Engineer: The target is a LexA DNA binding domain-containing protein from Alicyclobacillus: MANTLMYEAVAAKLRELYDTHQRPIGPTEIGLALGFDYQQASSRTSPMLKRLVAEGSAKRTPNGKYVPVQESEVTS

The starting antibody Fv is: VH: DVQLQESGPSLVKPSQTLSLTCSVTGDSITNNGWSWIRKFPGNRLEYMGYVYNDENANYNPSLKSRISITRDTSKNQYYLDLNSVTTEDTATYYCANTDGDYWGQGTLVTVSA VL: DIVLTQSPATLSVTPGNSVSLSCRASQSVYQLLHWYQQKSHESPRLLIKYASQSVSGIPSRFSGSGSGTDFTLSINSVETEDFGMYFCQQIYASPATFGGGTKLEIK

Predicted starting complex, target first:
Amino acid sequence: MANTLMYEAVAAKLRELYDTHQRPIGPTEIGLALGFDYQQASSRTSPMLKRLVAEGSAKRTPNGKYVPVQESEVTS
Amino acid sequence: DVQLQESGPSLVKPSQTLSLTCSVTGDSITNNGWSWIRKFPGNRLEYMGYVYNDENANYNPSLKSRISITRDTSKNQYYLDLNSVTTEDTATYYCANTDGDYWGQGTLVTVSA
Amino acid sequence: DIVLTQSPATLSVTPGNSVSLSCRASQSVYQLLHWYQQKSHESPRLLIKYASQSVSGIPSRFSGSGSGTDFTLSINSVETEDFGMYFCQQIYASPATFGGGTKLEIK
């Protein structure tokens, strides 16, 4: 239950920040935007981001940032 | 203000392991990603890999069998180990954050018998 | 690996004039390209991120444009402190790769 809500929150925030900034988004930035402390921001979001990649909903860049996957695109 | 500083030997013999340390001040290495880049003679830059928070390190495939990037959060340091070096590993080694806006000063490592 | 080809290899310019540096990718990297400056005996300095986005602390005379395979770094009114090497980097596909560089020298 809590993990499902967190997963959906991370997915939605990744999409929102990507659409706003037009660049890949890192785990720390997502976590801060979700209201976590700086010390916890990355550790709280990284597991959900890894899951998004494993399920094909996000792509990880070669420098550790994330891009949401769109139906016709695998990047940007 | 974030600062990175490389340290380690400047001379390594062929077949040995090159080991470098990046000391980070002004930020915690538990956040963001931390990478190693090297510059060969002749101005060719190579991205070696990165480590991010609790994730496994991610490596350039050309180095995957020889490279290890690790960290020690209590010391706020991260490390490069490159095994089985040859003279072709002679380069200036940089530590940097994965965003690319903070770099160490660079350290020249020469591989020579 | 994605190859980035930078041209020209060397560019001589009189301070006050404007220049453009080219970076071409062997396949589309979309907008996922950075520009760095490296002066003698210094570390690389990020100038432009994601093709065209500004970086805090970088003079506004530096700007970037392009997407896909063709990218340009523009320096308006070159200053004497601008000479050195300029590198592009793609961060679209693993491994991240750098271009071979353009040397900007003062005429």

Where do they meet?

Analyst: Numbering runs sequentially along each chain, with H: and L: marking the antibody's heavy and light chains and target residues left unprefixed. The heavy chain meets a helical surface around Thr28, Tyr38 and Ser42, the light chain lies against Arg23 and Pro24, and both touch the loop carrying Pro62 and Asn63. All structures and outcomes here are computed, and none is confirmed by experiment.

Engineer: How does the first round, L:I91L, change affinity?

Analyst: It probably raises it, and this design becomes the current lead. Leucine rests against Asn63 just as isoleucine does, so the contacts do not explain the gain.

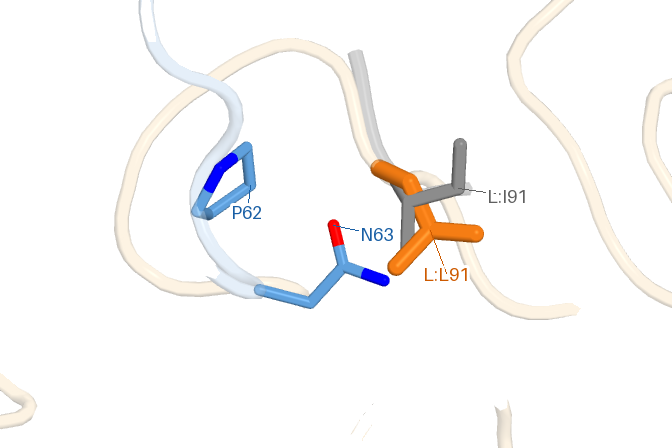
L:I91L beside Pro62 and Asn63, with the old side chain gray, the new one orange and target residues blue. Throughout, dashed lines are the polar contacts of just the one model drawn; a bond that most other predictions lack is treated as absent in the text.

Engineer: H:N53D/H:D54N would impair recognition of the target. True?

Analyst: Not true; predicted recognition improves, and both mutations are kept. H:Asp53 retains the hydrogen bond to Ser42 and adds one to Ser46, while position H:54 loses a marginal touch on Ser43. Nearby, H:Glu55 gains a salt bridge to Lys50, and both its backbone and H:Asn56 bond to Arg60. A carboxylate suits serine hydroxyls, but neither mutation can be credited alone.

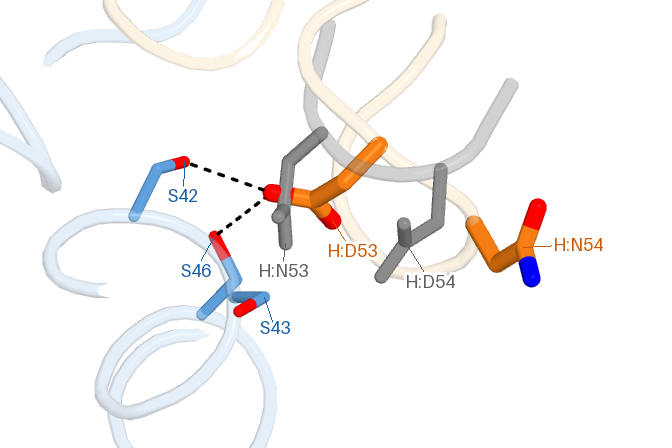
H:N53D/H:D54N with Ser42, Ser43 and Ser46.

Engineer: Does H:N54D/H:A57T/H:T98Q damage the interface?

Analyst: No, it likely benefits binding, and all three enter the current lead. The restored H:Asp54 has no stable contact, and H:Thr57 only grazes Arg60, as alanine does. H:Gln98 keeps the backbone bond to Asn63, while its longer side chain bonds to the backbones of Asn63 and Gly64 and leans on Lys65. Elsewhere, H:Tyr52 gains bonds to Thr28 and H:Tyr47 meets Asn63, though H:Asp27 loses its bond to Tyr38. Which mutation helps is unresolved.

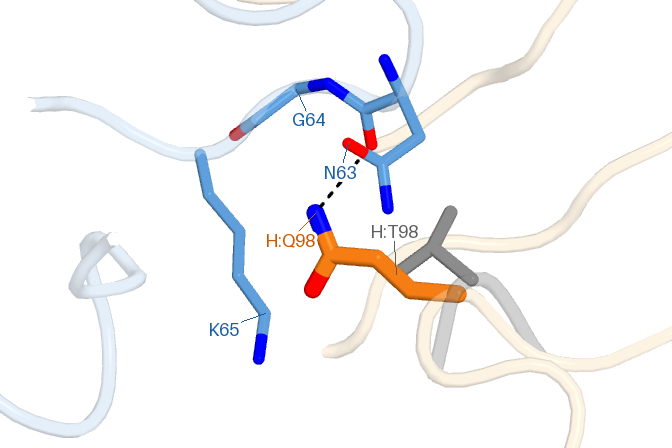
H:T98Q with Asn63, Gly64 and Lys65.

Engineer: Briefly, how does H:D99N/L:Y50T change binding?

Analyst: It sharply erodes predicted binding, so the current lead stands. No reliable pose emerges. Asparagine lacks the charge that pairs H:Asp99 with Lys65, and threonine lacks the ring that L:Tyr50 lays against Arg23 and Pro24. Either loss could be responsible.

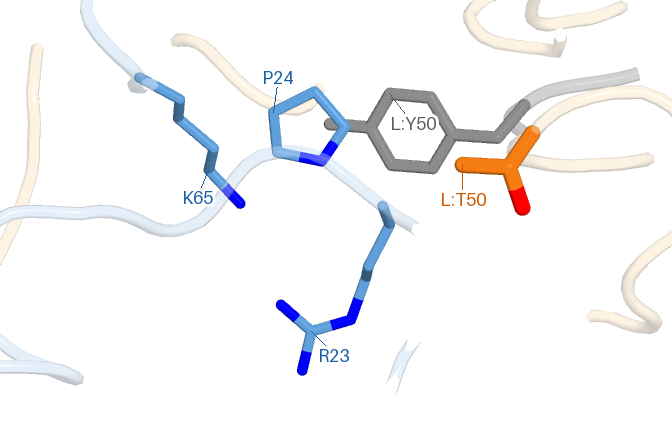
L:Y50T with Arg23, Pro24 and Lys65, the variant superimposed on the earlier design's pose.

Engineer: After H:N56E/H:T57W/L:Y30Q, does binding go down?

Analyst: Yes, it is predicted to drop. Position H:56 trades its bonds to Arg60 and the Gly64 backbone for contact with Lys50 and a bond to Tyr66. H:Trp57 finds no lasting partner, and L:Gln30 gives up the tyrosine's contact with Glu73. H:Asp53 and H:Glu55 also let go of Ser46, suggesting that CDR-H2 sits less snugly.

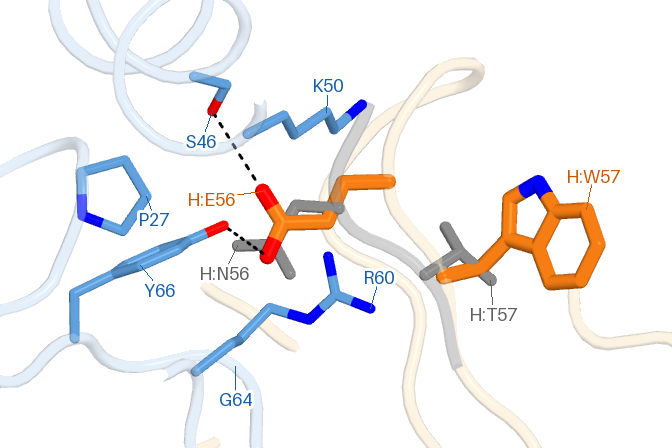
H:N56E/H:T57W with target residues including Lys50, Arg60, Gly64 and Tyr66.

Engineer: Is binding impaired by H:N32I/L:Y50F/L:L91M?

Analyst: Yes, severely, in the prediction. Isoleucine's nonpolar side chain cannot reproduce the hydrogen bond from H:Asn32 to Tyr38. L:Phe50 still covers Arg23 and Pro24, and L:Met91 touches Pro62 as well as Asn63. The lost bond is a plausible cause, but H:Glu55 also leaves Ser46 and Pro47, and H:Gln98 loses its bond to Gly64.

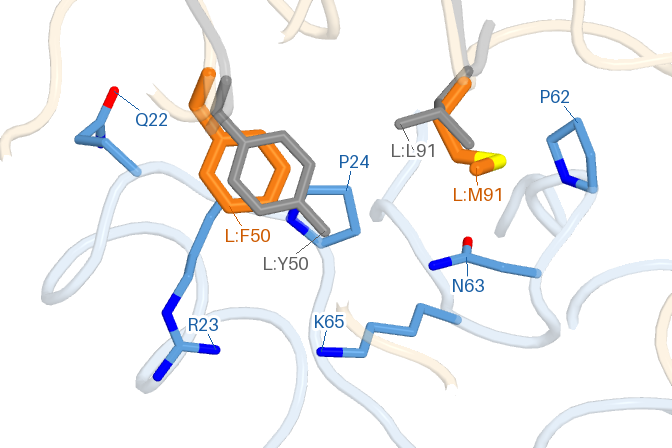
L:Y50F/L:L91M with target residues including Arg23, Pro24, Pro62 and Asn63.

Engineer: What does H:E55G/H:N56S do to affinity?

Analyst: It probably lowers it. Glycine gives up the salt bridge to Lys50, the packing against Ser46 and Pro47, and the backbone bond to Arg60. H:Ser56 merely brushes Arg60, where asparagine bonds to both it and Gly64. New contacts elsewhere apparently fail to compensate.

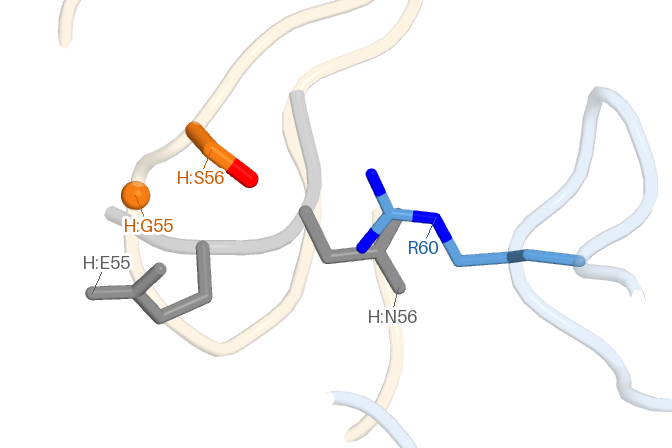
H:E55G/H:N56S near Arg60, with the old binder superimposed on the new pose.

Engineer: H:N56S alone would impair recognition. True?

Analyst: True, recognition is expected to weaken. Serine bonds to Arg60 but not to the Gly64 backbone, and the pose shifts, taking H:Tyr47 off Asn63 and H:Tyr52 off Pro27. Asparagine's amide seems to link two target positions in a way that neither serine nor the earlier glutamate does.

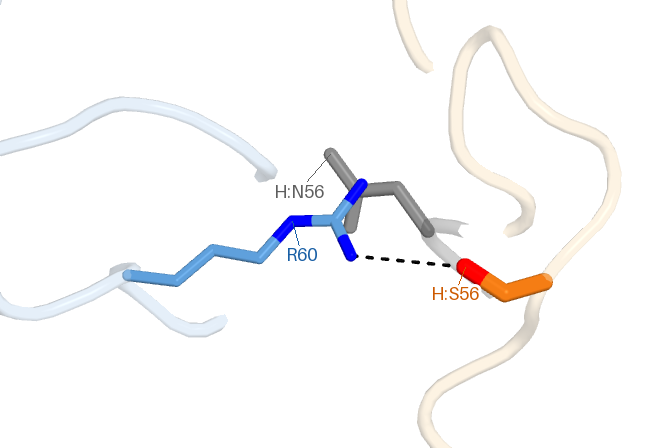
H:N56S near Arg60, with the old binder overlaid on the new pose.

Engineer: Can you tell whether H:Y52S/H:D53S/H:Q98Y damages the interface?

Analyst: Yes, binding likely suffers greatly. In the current lead, H:Tyr52 rests on Pro27 and Ser42 and bonds to Thr28, H:Asp53 bonds to Ser46, and H:Gln98 holds Asn63 through Lys65. The variant docks differently, with all three replacements meeting Pro62. Losing such widely spread contacts may explain the drop, though no single mutation is isolated.

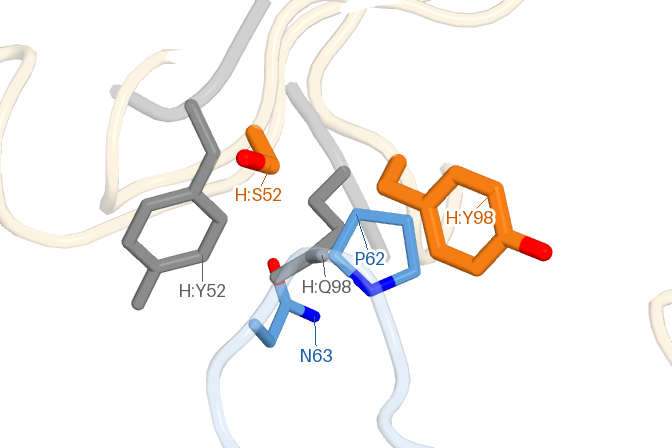
H:Q98Y/H:Y52S with Pro62 and Asn63, the old binder placed on the new pose.

Engineer: What does H:S28L do to binding?

Analyst: It leaves predicted binding about as is, and is not carried forward. Serine has no stable contact, whereas leucine reaches Gln39. H:Asp27 also bonds to Tyr38, and the H:Thr30 backbone to Ser42, yet these additions bring no clear benefit.

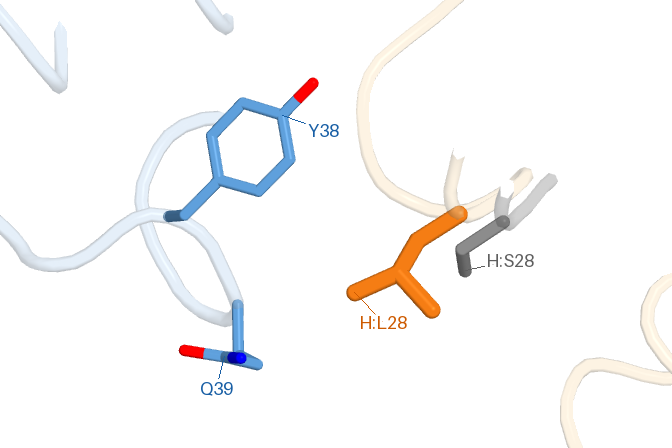
H:S28L with Tyr38 and Gln39.

Engineer: Does binding fall after H:N31Y/H:Q98K?

Analyst: Yes, computed binding falls steeply, with no dependable pose. H:Asn31 ordinarily makes hydrogen bonds with Thr28, Tyr38, Gln39 and Ser42, and H:Gln98 with Asn63 and Gly64. A bulky ring could disturb the first patch and a positive charge the second, and this round cannot separate them.

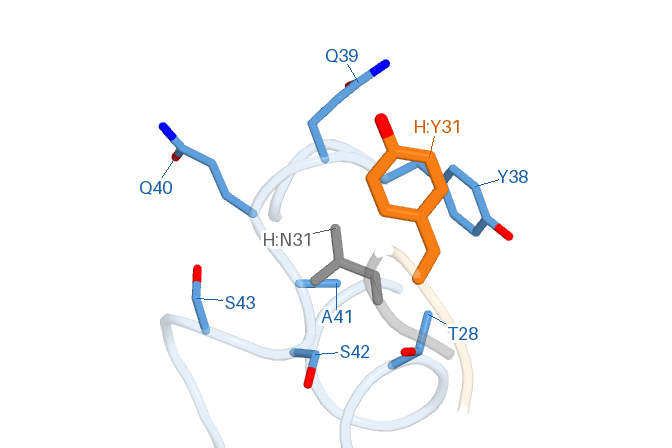
H:N31Y with Thr28 and the stretch from Tyr38 to Ser43.

Engineer: Is binding weakened by H:E55D/H:D99G/L:Y30K?

Analyst: Yes, it is modelled as far weaker. The shorter H:Asp55 keeps its charge but loses its contacts, including the Lys50 salt bridge, and H:Gly99 cannot pair with Lys65. The antibody adopts another pose, where position L:30 leaves Glu73 and its lysine pairs with Glu8. That new bridge appears to be a poor exchange.

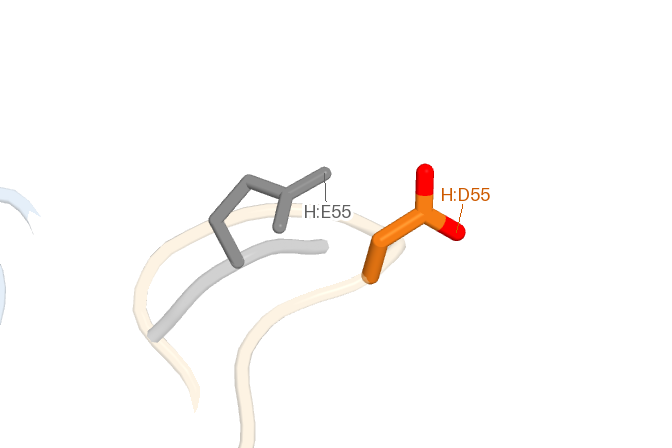
H:E55D with the old binder overlaid on the new pose and no target residue near enough to show.

Engineer: How does H:D99Y affect affinity?

Analyst: It probably lowers it a great deal. Tyrosine cannot form the salt bridge to Lys65, and no trustworthy pose remains. Bulk may contribute, but the designs carrying asparagine or glycine here also fare badly, albeit with other mutations, which points to the missing negative charge.

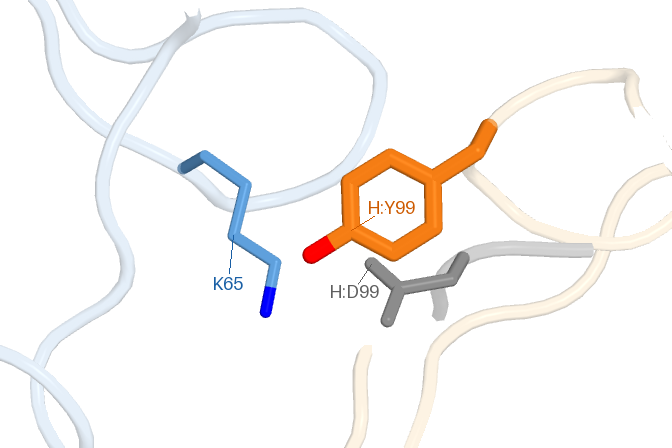
H:D99Y beside Lys65.

Engineer: H:D27P/H:Y50R/L:S94A would impair recognition. Is that so?

Analyst: It is; predicted recognition is badly impaired, and the pose is uncertain. In the current lead, H:Asp27 only grazes Tyr38 and L:Ser94 only grazes Pro62, while H:Tyr50 lies across Pro62, Asn63 and Gly64. Replacing that ring with a positive charge near Arg60 is the natural suspect, though proline could also distort CDR-H1.

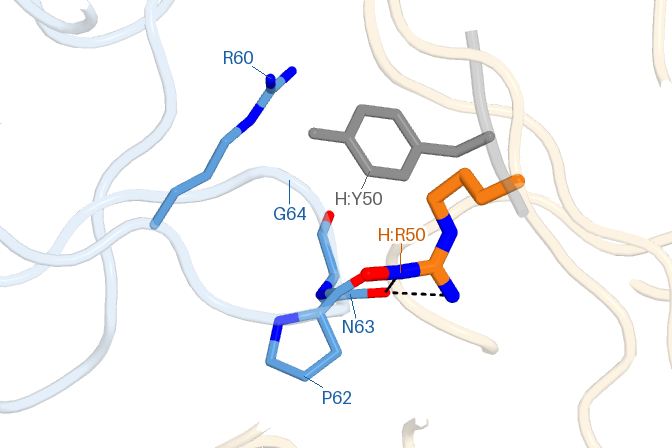
H:Y50R with Arg60, Pro62, Asn63 and Gly64.

Engineer: Does the reversion H:Q98T harm the interface?

Analyst: No, binding likely holds, and the current lead keeps glutamine. Threonine retains the backbone bond and packing at Asn63 without glutamine's side-chain bonds. Elsewhere, bonds to Thr28 disappear while H:Asp53 gains one to Ser42. Glutamine's extra reach thus seems dispensable, and it cannot simply be credited with the third round's gain.

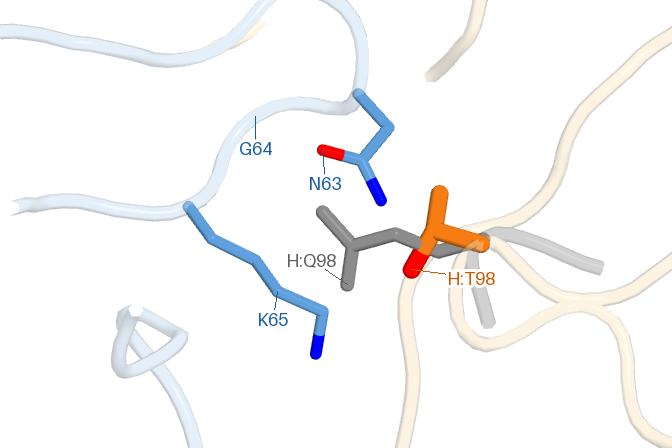
H:Q98T with Asn63, Gly64 and Lys65.

Engineer: Sum up how H:N31K changes binding.

Analyst: It leaves modelled binding much the same, and is not adopted. Lysine keeps the backbone bond to Thr28 and the packing against Tyr38 but drops asparagine's other bonds, while H:Asp53 picks up Ser42. The asparagine's network appears less essential than it looks.

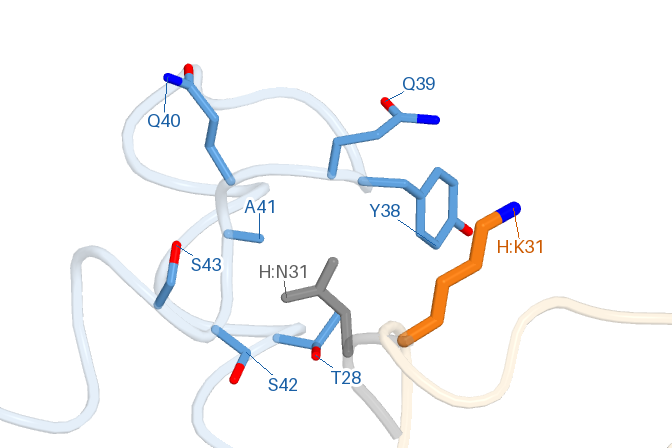
H:N31K with Thr28 and residues Tyr38 through Ser43.

Engineer: With H:Q98K by itself, does binding go down?

Analyst: Yes, it is predicted to go far down, leaving no reliable pose. Glutamine sits against Asn63 and Lys65, so lysine may be repelled by the target's own positive charge. That fits the tolerance for neutral threonine, and this mutation alone could account for the result of H:N31Y/H:Q98K.

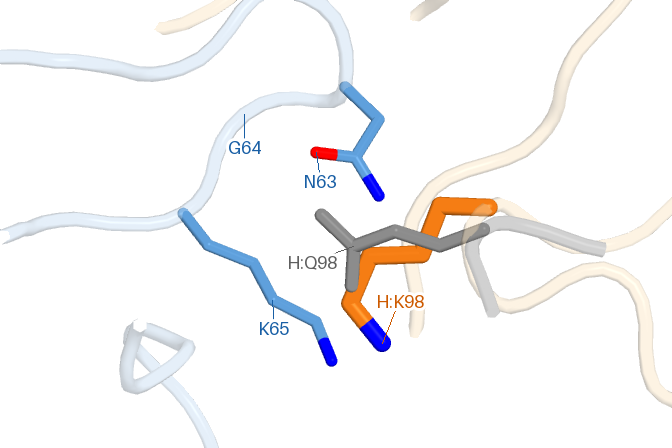
H:Q98K with Asn63, Gly64 and Lys65.

Engineer: Is binding impaired by L:L91R?

Analyst: Yes, the expected loss is large, and no convincing pose forms. Leucine fits against Asn63, where a long, charged arginine may be hard to accommodate.

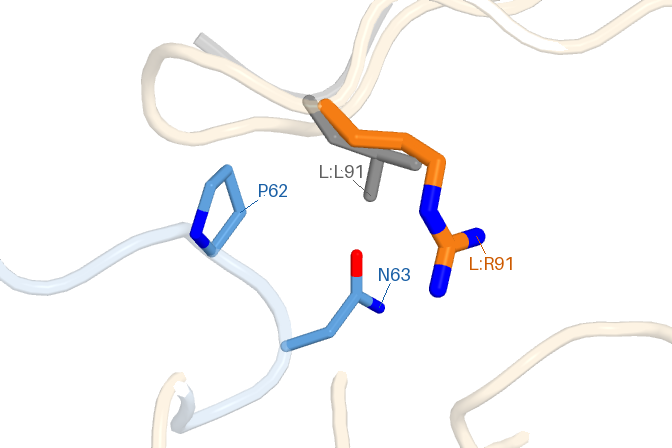
L:L91R with Pro62 and Asn63.

Engineer: Which design comes out best overall?

Analyst: The lead from the third round, which differs from the start by H:N53D/H:A57T/H:T98Q/L:I91L. Its predicted binding is far better than the starting design's, with moderate confidence in the interface. Its sequence is: VH: DVQLQESGPSLVKPSQTLSLTCSVTGDSITNNGWSWIRKFPGNRLEYMGYVYDDENTNYNPSLKSRISITRDTSKNQYYLDLNSVTTEDTATYYCANQDGDYWGQGTLVTVSA VL: DIVLTQSPATLSVTPGNSVSLSCRASQSVYQLLHWYQQKSHESPRLLIKYASQSVSGIPSRFSGSGSGTDFTLSINSVETEDFGMYFCQQLYASPATFGGGTKLEIK

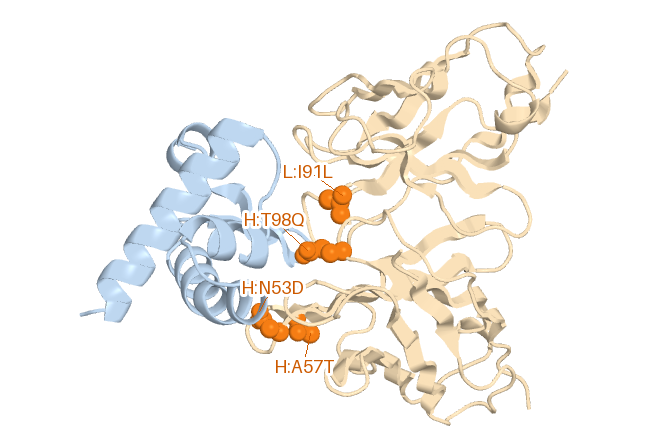
The final complex, with the target pale blue, the binder pale orange and side chains that differ from the start as orange spheres.

Engineer: What does this target want from a binder?

Analyst: The predictions favor acids facing its lysines: most clearly H:Asp99 at Lys65 and, judging from combined mutations, H:Glu55 at Lys50. They favor H:Asn56 linking Arg60 and Gly64, and uncharged residues around Asn63, with leucine at L:91 and glutamine or threonine at H:98. Tyrosines at H:50, H:52 and L:50 cover target prolines, while H:Asn32 and H:Asp53 supply hydrogen bonds, though none of these is changed in isolation.

Leucine at H:28 and lysine at H:31 are tolerated without clear gain. The changes to avoid are positive charge at H:98 or L:91, removal of the acid at H:99, shortening of H:56, and probably shortening of H:55 or loss of the aromatic rings.